# Reading a minibinder's interface with UPF0235 protein EFT35_03510

The target, UPF0235 protein EFT35_03510: MKRIEIKVVPNAPTDEVIEAEPLIVKVKAPATKGKANRAVITLLARYFNANVRIVSGTKGRRKIVEIEELE

The starting design, a 90-residue minibinder: DEASLEFAKNFIRNNRRARRLSRSLLRFVASGASEKEIEANISRVAERLTPIGMRIQGYEGENGEAERKSLAKDFRKILRLLVKLWRAAQ

Co-folded model of the target and the binder:
């Protein structure tokens, strides 16, 4: 289980993860109604093959997420 | 919005409490409940799952009312689909 910082870009043309510091997470979903956050969790869970939750920065584009890898 | 709905689907599939509530809903449907009673049950399950799904997104307390409503709506959609698929398999 580890924690990483990410920067979220909502309303992107594609869903993608760009290796950078902090990790850049682009999602097609808008920032409204929590859609971007849910899309970020879905995308990162697939990217890391892990359980993902947001632990800080829920309202901001810079977030701390917790990654718990699946076996 | 497909990615948002996918979150609710994955949550129901992977969360033990969500699986238990979903099975209870399907038993309720199997017992011959009316459509009105089924819809009310779906709403109750969605309301019970929503606080957990909000915490996974980092929301605390009463913050995120629009986000909560949106998530509850997604849960209801997935639960309705679950009932539909279960019925088709009978």
């Amino acid at each position: 289980m580890k924690r990483i910082e990410i920067k979220v870009v909502p309303n992107a043309p594609t869903d993608e993860v760009i290796e950078a510091e902090p990790l850049i997470v682009k999602v097609k979903a808008p920032a409204t109604k929590g859609k971007a956050n849910r899309a970020v969790i879905t995308l990162l869970a697939r990217y890391f093959n892990a359980n993902v939750r947001i632990v800080s920065g829920t309202k901001g584009r810079r977030k701390i997420v917790e990654i718990e890898e699946l076996e | 919005d497909e990615a948002s709905l996918e979150f609710a689907k994955n949550f129901i599939r992977n969360n033990r409490r969500a699986r238990r509530l979903s099975r209870s809903l399907l038993r309720f449907v199997a017992s011959g409940a009316s459509e009105k009673e089924i819809e009310a049950n779906i709403s109750r399950v969605a309301e019970r799952l929503t606080p957990i799904g909000m915490r996974i997104q980092g929301y605390e307390g009463e913050n995120g009312e629009a986000e909560r409503k949106s998530l509850a709506k997604d849960f209801r959609k997935i639960l309705r689909l679950l009932v539909k698929l279960w019925r088709a398999a009978q």

The site spans a target helix bearing K35, R38, I41 and T42, a strand containing R53 and I54, and nearby loops. The binder meets it with helices 1, 3 and 4 and the loop after helix 3. All structures and binding changes here are computed predictions, unconfirmed by measurement.

Each candidate adds mutations to the current lead, the best design so far, and is compared with it. Mutations always refer to the binder.

## The strand edge and its surroundings

Is the N41→E, I56→L, A66→E candidate expected to keep, gain or lose binding?

It is likely to gain, and becomes the current lead. Binder position 56 keeps its backbone hydrogen bond with target I54, though leucine loses isoleucine's contact with target R53. Binder 41 makes no lasting contact, and 66 still only grazes target K33. The added glutamates may suit this basic site, but the contacts do not explain the gain.

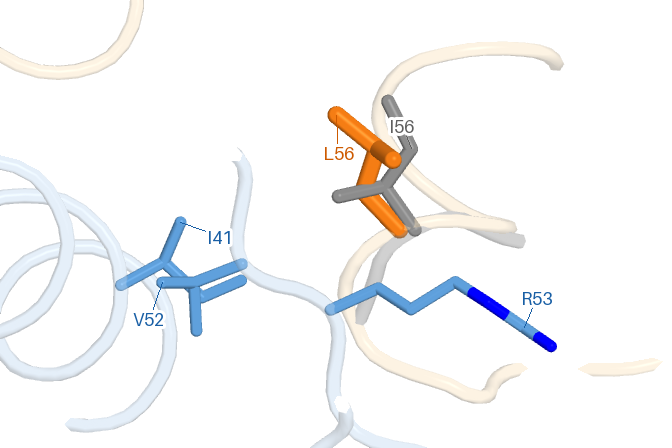
I56→L beside target I41, V52 and R53, with the old side chain gray, the new one orange and target residues blue. The close-ups each come from a single predicted structure, whose polar contacts are dashed; some don't hold up in repeat predictions, and the text doesn't count them.

Might A3→E, L56→Y and S70→D be expected to weaken binding?

Yes, poorer binding is expected, so the lead stays. Tyrosine spreads across target N51, V52 and R53, but binder E3 trades contact with target A39 for a potentially repulsive place near target D15. Binder D70 only brushes target R38, whereas serine hydrogen-bonded to it and touched target K33.

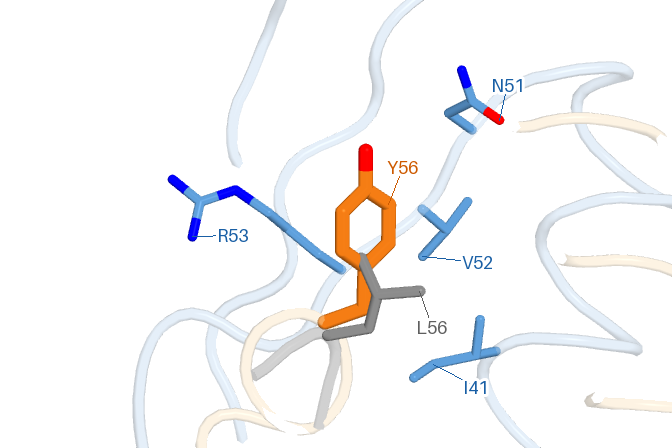
L56→Y with target I41, N51, V52 and R53.

Would a candidate with S4→G, F7→M and L56→N be preferred over the current lead?

No, the lead is predicted to bind far better. The candidate has no reliably modelled placement. In the lead, binder S4 touches target K35, and binder F7 rests against target R38 and I41. Losing that ring, or loosening helix 1 with glycine, could contribute.

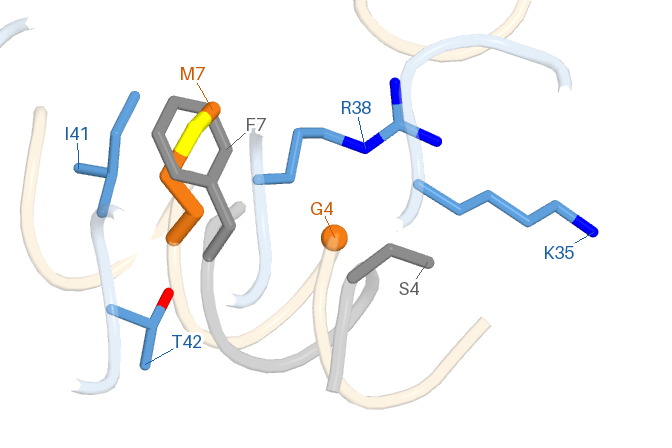
F7→M and S4→G with target K35, R38, I41 and T42.

How is binding affected by E6→Q, L56→Y and Y59→T?

Predicted binding falls sharply, and the lead stands. No dependable complex emerges. Previously, binder E6 lay against target T42 and binder Y59 against target T58. Glutamine removes a charge and threonine offers less surface, but their effects cannot be separated from the change at 56.

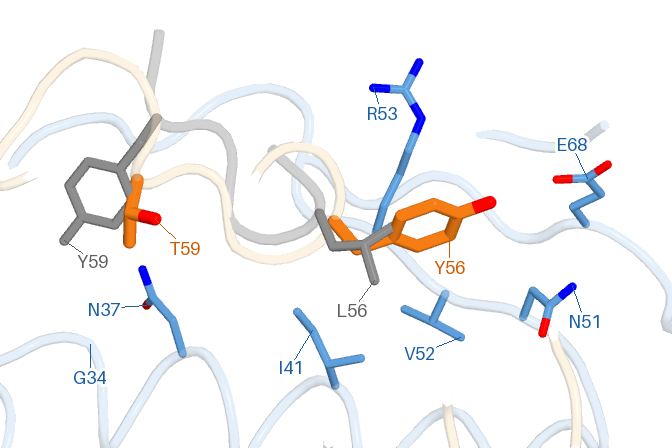
L56→Y and Y59→T with target residues including I41, V52 and R53.

## The helices and the loop

Should F11→L with I78→A keep, gain or lose binding?

A large gain is predicted, making this the current lead. Neither position holds a steady target contact before or after, although binder F7 gains a backbone hydrogen bond to target T42. Smaller side chains might let helices 1 and 4 settle differently, but that is an inference.

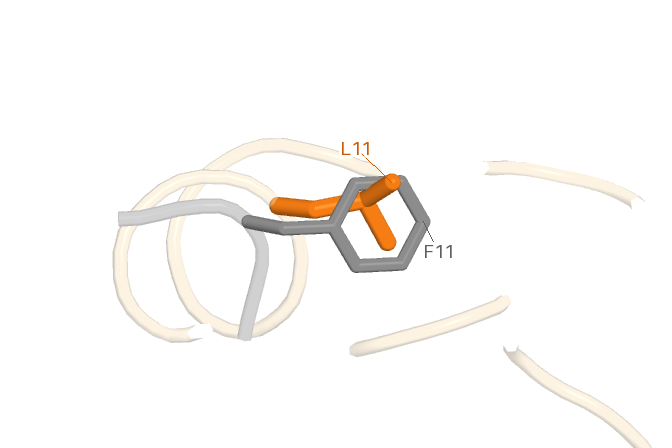
F11→L, with no target residue close enough to be drawn.

Might the F7→L, Y59→L, E67→Q candidate bind more poorly?

Yes, much poorer binding is expected, and it is dropped. Its position on the target is uncertain. It removes the rings that met target R38, I41 and T58, along with binder E67's charge beside target K33 and G34. Leucine's hydrophobicity may not replace a flat aromatic surface.

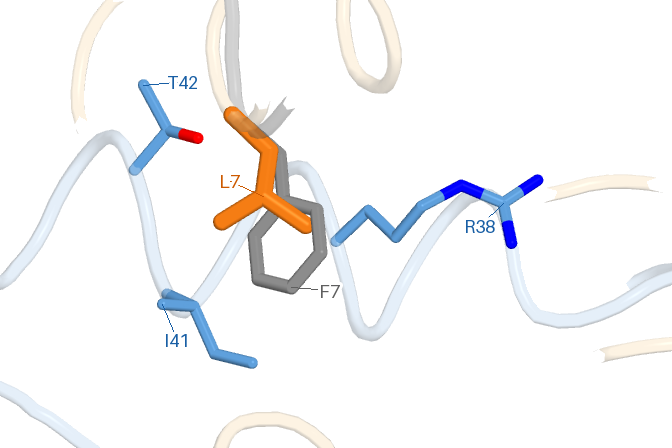
F7→L with target R38, I41 and T42.

Would A3→V with L56→Y be preferred over the current lead?

No, the prediction favors the lead. Valine retains contact with target A39 but loses alanine's backbone hydrogen bond to target T42. Tyrosine merely repeats the contacts with target R53 and I54 that leucine makes in this lead, so the extra bulk adds no new partner.

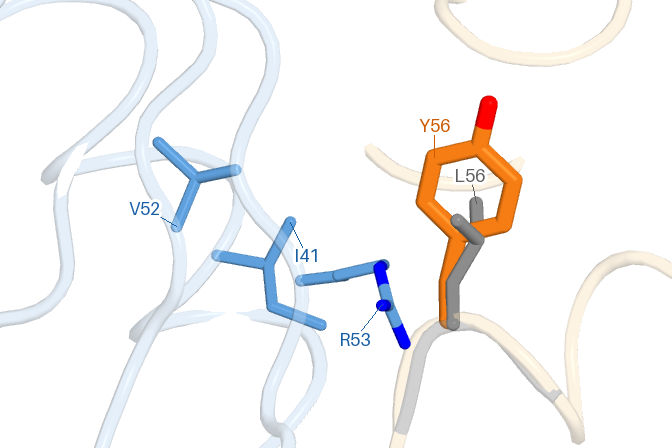
L56→Y with target I41, V52 and R53.

What do F7→Y, Y59→D and L71→S do to binding?

They weaken it greatly in the prediction, leaving the lead unchanged. No trustworthy binding arrangement is found. Binder F7 and L71 had both pressed against target R38, and binder Y59 against target T58. Each replacement is more polar, which may suit these packing roles poorly.

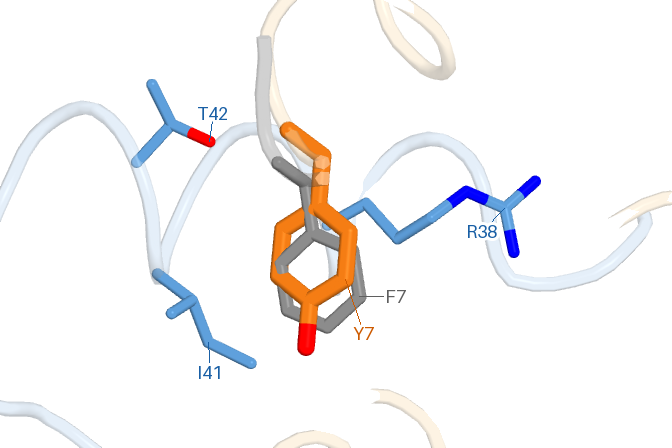
F7→Y with target R38, I41 and T42.

## Around the target helix

Is binding likely to hold, rise or fall with L71→M and D74→Y?

It is likely to fall, so neither mutation is kept. Methionine preserves leucine's contact with target R38. Tyrosine, however, exchanges aspartate's salt bridge to that arginine for glancing contact with it and target K35. The missing charge pair is a plausible cause.

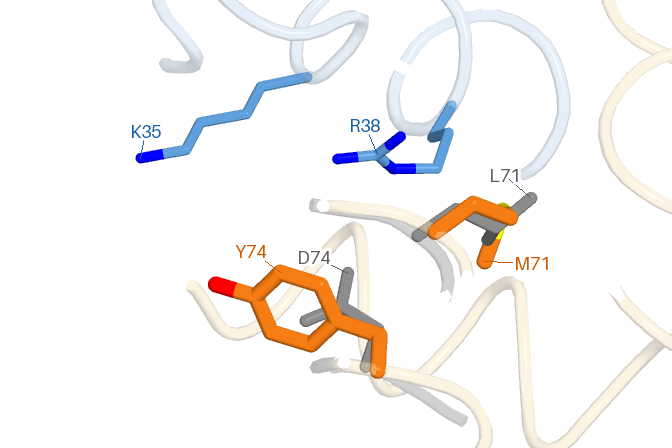
L71→M and D74→Y with target K35 and R38.

Could L56→W, E66→D and E67→D be expected to reduce binding?

Yes, weaker binding is predicted, and the lead remains. Tryptophan keeps leucine's contacts, reaches target I41 and V52, and hydrogen-bonds to the V52 backbone. Binder D67 adds a bond to the backbone of target G34, while binder 66 still skims target K33. These richer contacts do not explain the loss, although aspartate generally supports helices less well than glutamate.

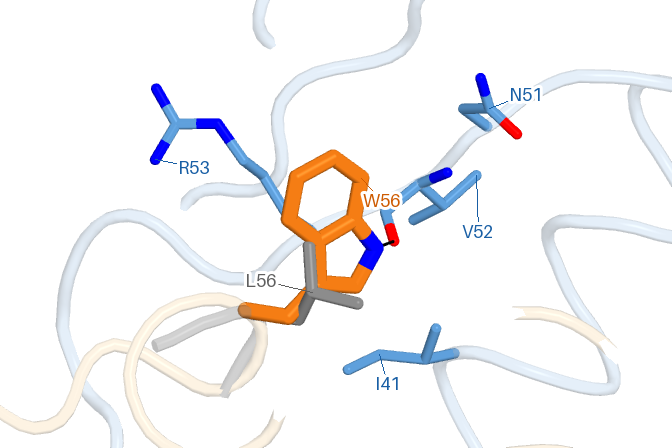
L56→W with target I41, N51, V52 and R53.

Would the A3→L, E6→Y, N10→K candidate engage the target better than the current lead?

No, it is predicted to bind far worse and is set aside. Binder L3 touches target D15, A39 and T42 but loses alanine's backbone bond to T42. Binder Y6 still meets T42, without glutamate's charge, and position 10 shifts its faint contact from target T42 to A45. Binder Q57 loses its backbone bond to target T58. Added bulk and a more positive charge may both be unhelpful here.

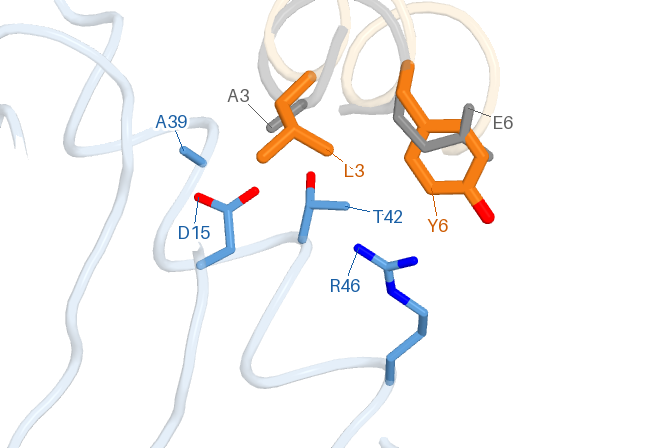
A3→L and E6→Y with target D15, A39, T42 and R46.

How does binding respond to A30→P, E41→Q and E66→A?

The predicted effect is negative, so the lead is retained. Binder 30 and 41 still lack steady target contacts, and 66 remains at the fringe of target K33. Binder F7 loses its backbone bond to target T42. Proline could disturb helix 2, and removing the glutamates could weaken attraction to the basic site.

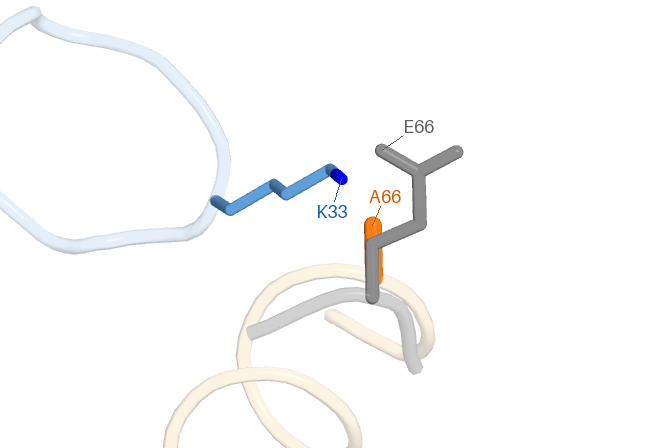
E66→A with target K33.

## Both flanks of target I41

Is the A3→V, F7→E, L56→Q candidate expected to keep, gain or lose binding?

A large loss is expected, and it goes no further. It cannot be placed with confidence. In the lead, binder A3 meets target A39, binder F7 covers target R38 and I41, and binder L56 touches target R53. Glutamate might attract arginine, but it is a poor partner for isoleucine.

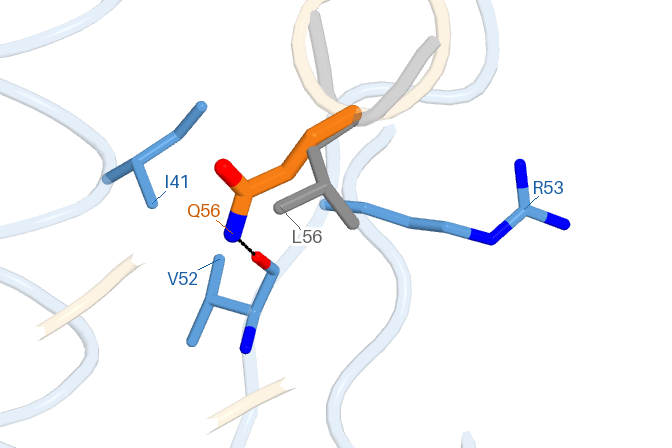
L56→Q with target I41, V52 and R53.

Might Q57→V with S70→A bind the target more poorly?

Yes, far more poorly by prediction, so the lead holds. Valine touches target R38 and I41, but glutamine's backbone hydrogen bond to target T58 disappears. Alanine cannot supply serine's hydrogen bond to target R38 and only grazes target K33. Binder L71 also loses contact with R38. Nonpolar contact apparently does not compensate.

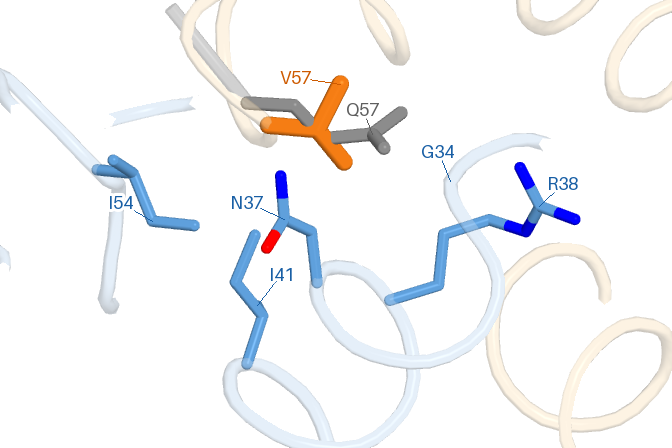
Q57→V with target G34, N37, R38, I41 and I54.

## Helix 4 and the basic patch

Would F7→Y, L71→I and D74→E be preferred over the current lead?

No, the lead is strongly favored in the prediction. Binder Y7 and I71 retain their predecessors' packing around target R38, though position 7 loses its backbone bond to target T42. Binder E74 keeps the negative charge yet loses the R38 salt bridge, suggesting that side-chain length matters too.

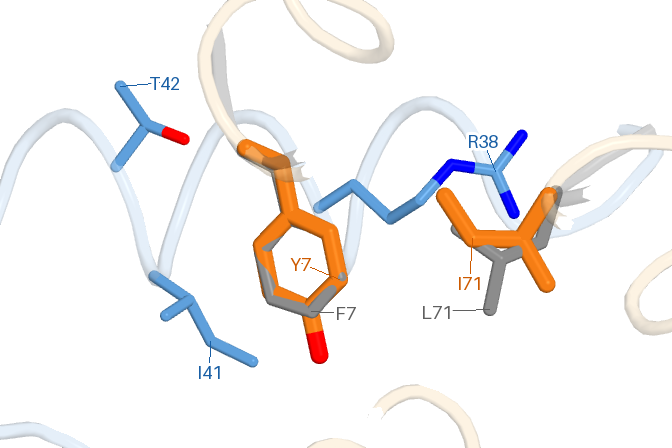
F7→Y and L71→I with target R38, I41 and T42.

How is binding affected by S4→A, A30→S and S70→D?

Predicted binding improves, and this candidate takes the lead. Binder 4 gives up its hydrogen bond to target R38, and binder 30 still makes no steady contact. Binder D70 keeps contact with target K33 and replaces serine's hydrogen bond with salt bridges to target K35 and R38. Binder R13 and N14 also reach target N49 and N51, respectively. The charge pairing plausibly helps, but S70→D appeared in an earlier losing candidate without those bridges, so context seems to matter.

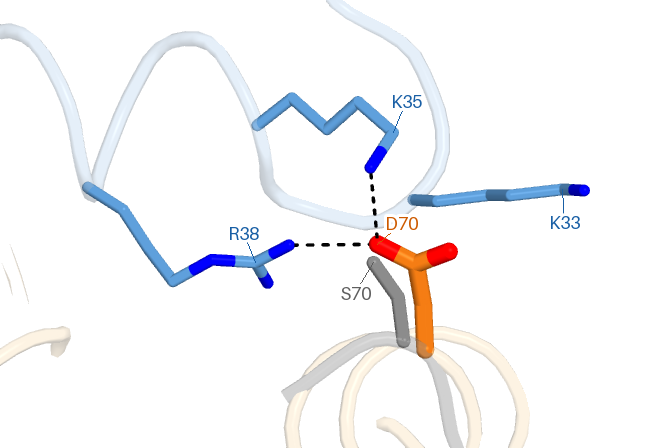
S70→D with target K33, K35 and R38.

## What the target wants

The best design overall carries S4→A, F11→L, A30→S, N41→E, I56→L, A66→E, S70→D and I78→A. It has a confidently modelled interface and is predicted to bind far better than the start.

Its sequence: DEAALEFAKNLIRNNRRARRLSRSLLRFVSSGASEKEIEAEISRVAERLTPIGMRLQGYEGENGEEERKDLAKDFRKALRLLVKLWRAAQ

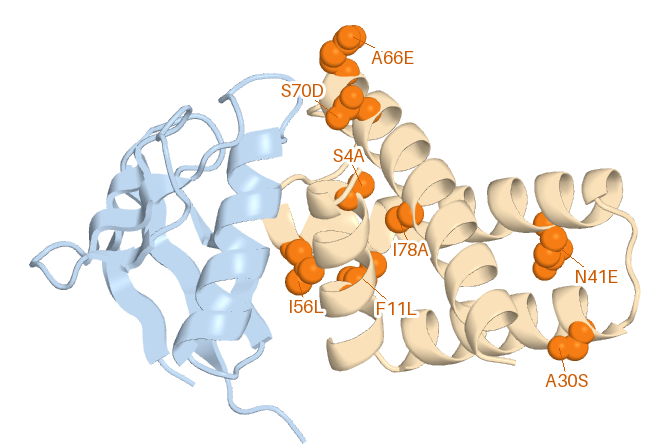
The final complex, with the target pale blue, the binder pale orange and side chains that differ from the start shown as orange spheres.

The predictions favor acidic side chains around the target's basic patch: binder D70 and D74 pair with target K35 and R38, binder E67 lies beside target K33, and binder E6 pairs with target R46. They also favor hydrophobic packing, with binder F7 against target R38 and I41, binder L71 against R38, and binder Y59 against target T58.

Binder L56 and Q57 supply backbone hydrogen bonds to target I54 and T58, while polar binder R13 and N14 extend the interface to target N49 and N51. Behind the contact surface, the smaller L11 and A78 are favored as a pair.

The predictions discourage replacing binder F7, Y59 or D74, enlarging A3, putting a bulky aromatic or polar side chain at 56, and making both 57 and 70 nonpolar. Every mutation was tried alongside others, so these preferences are inferences from combinations.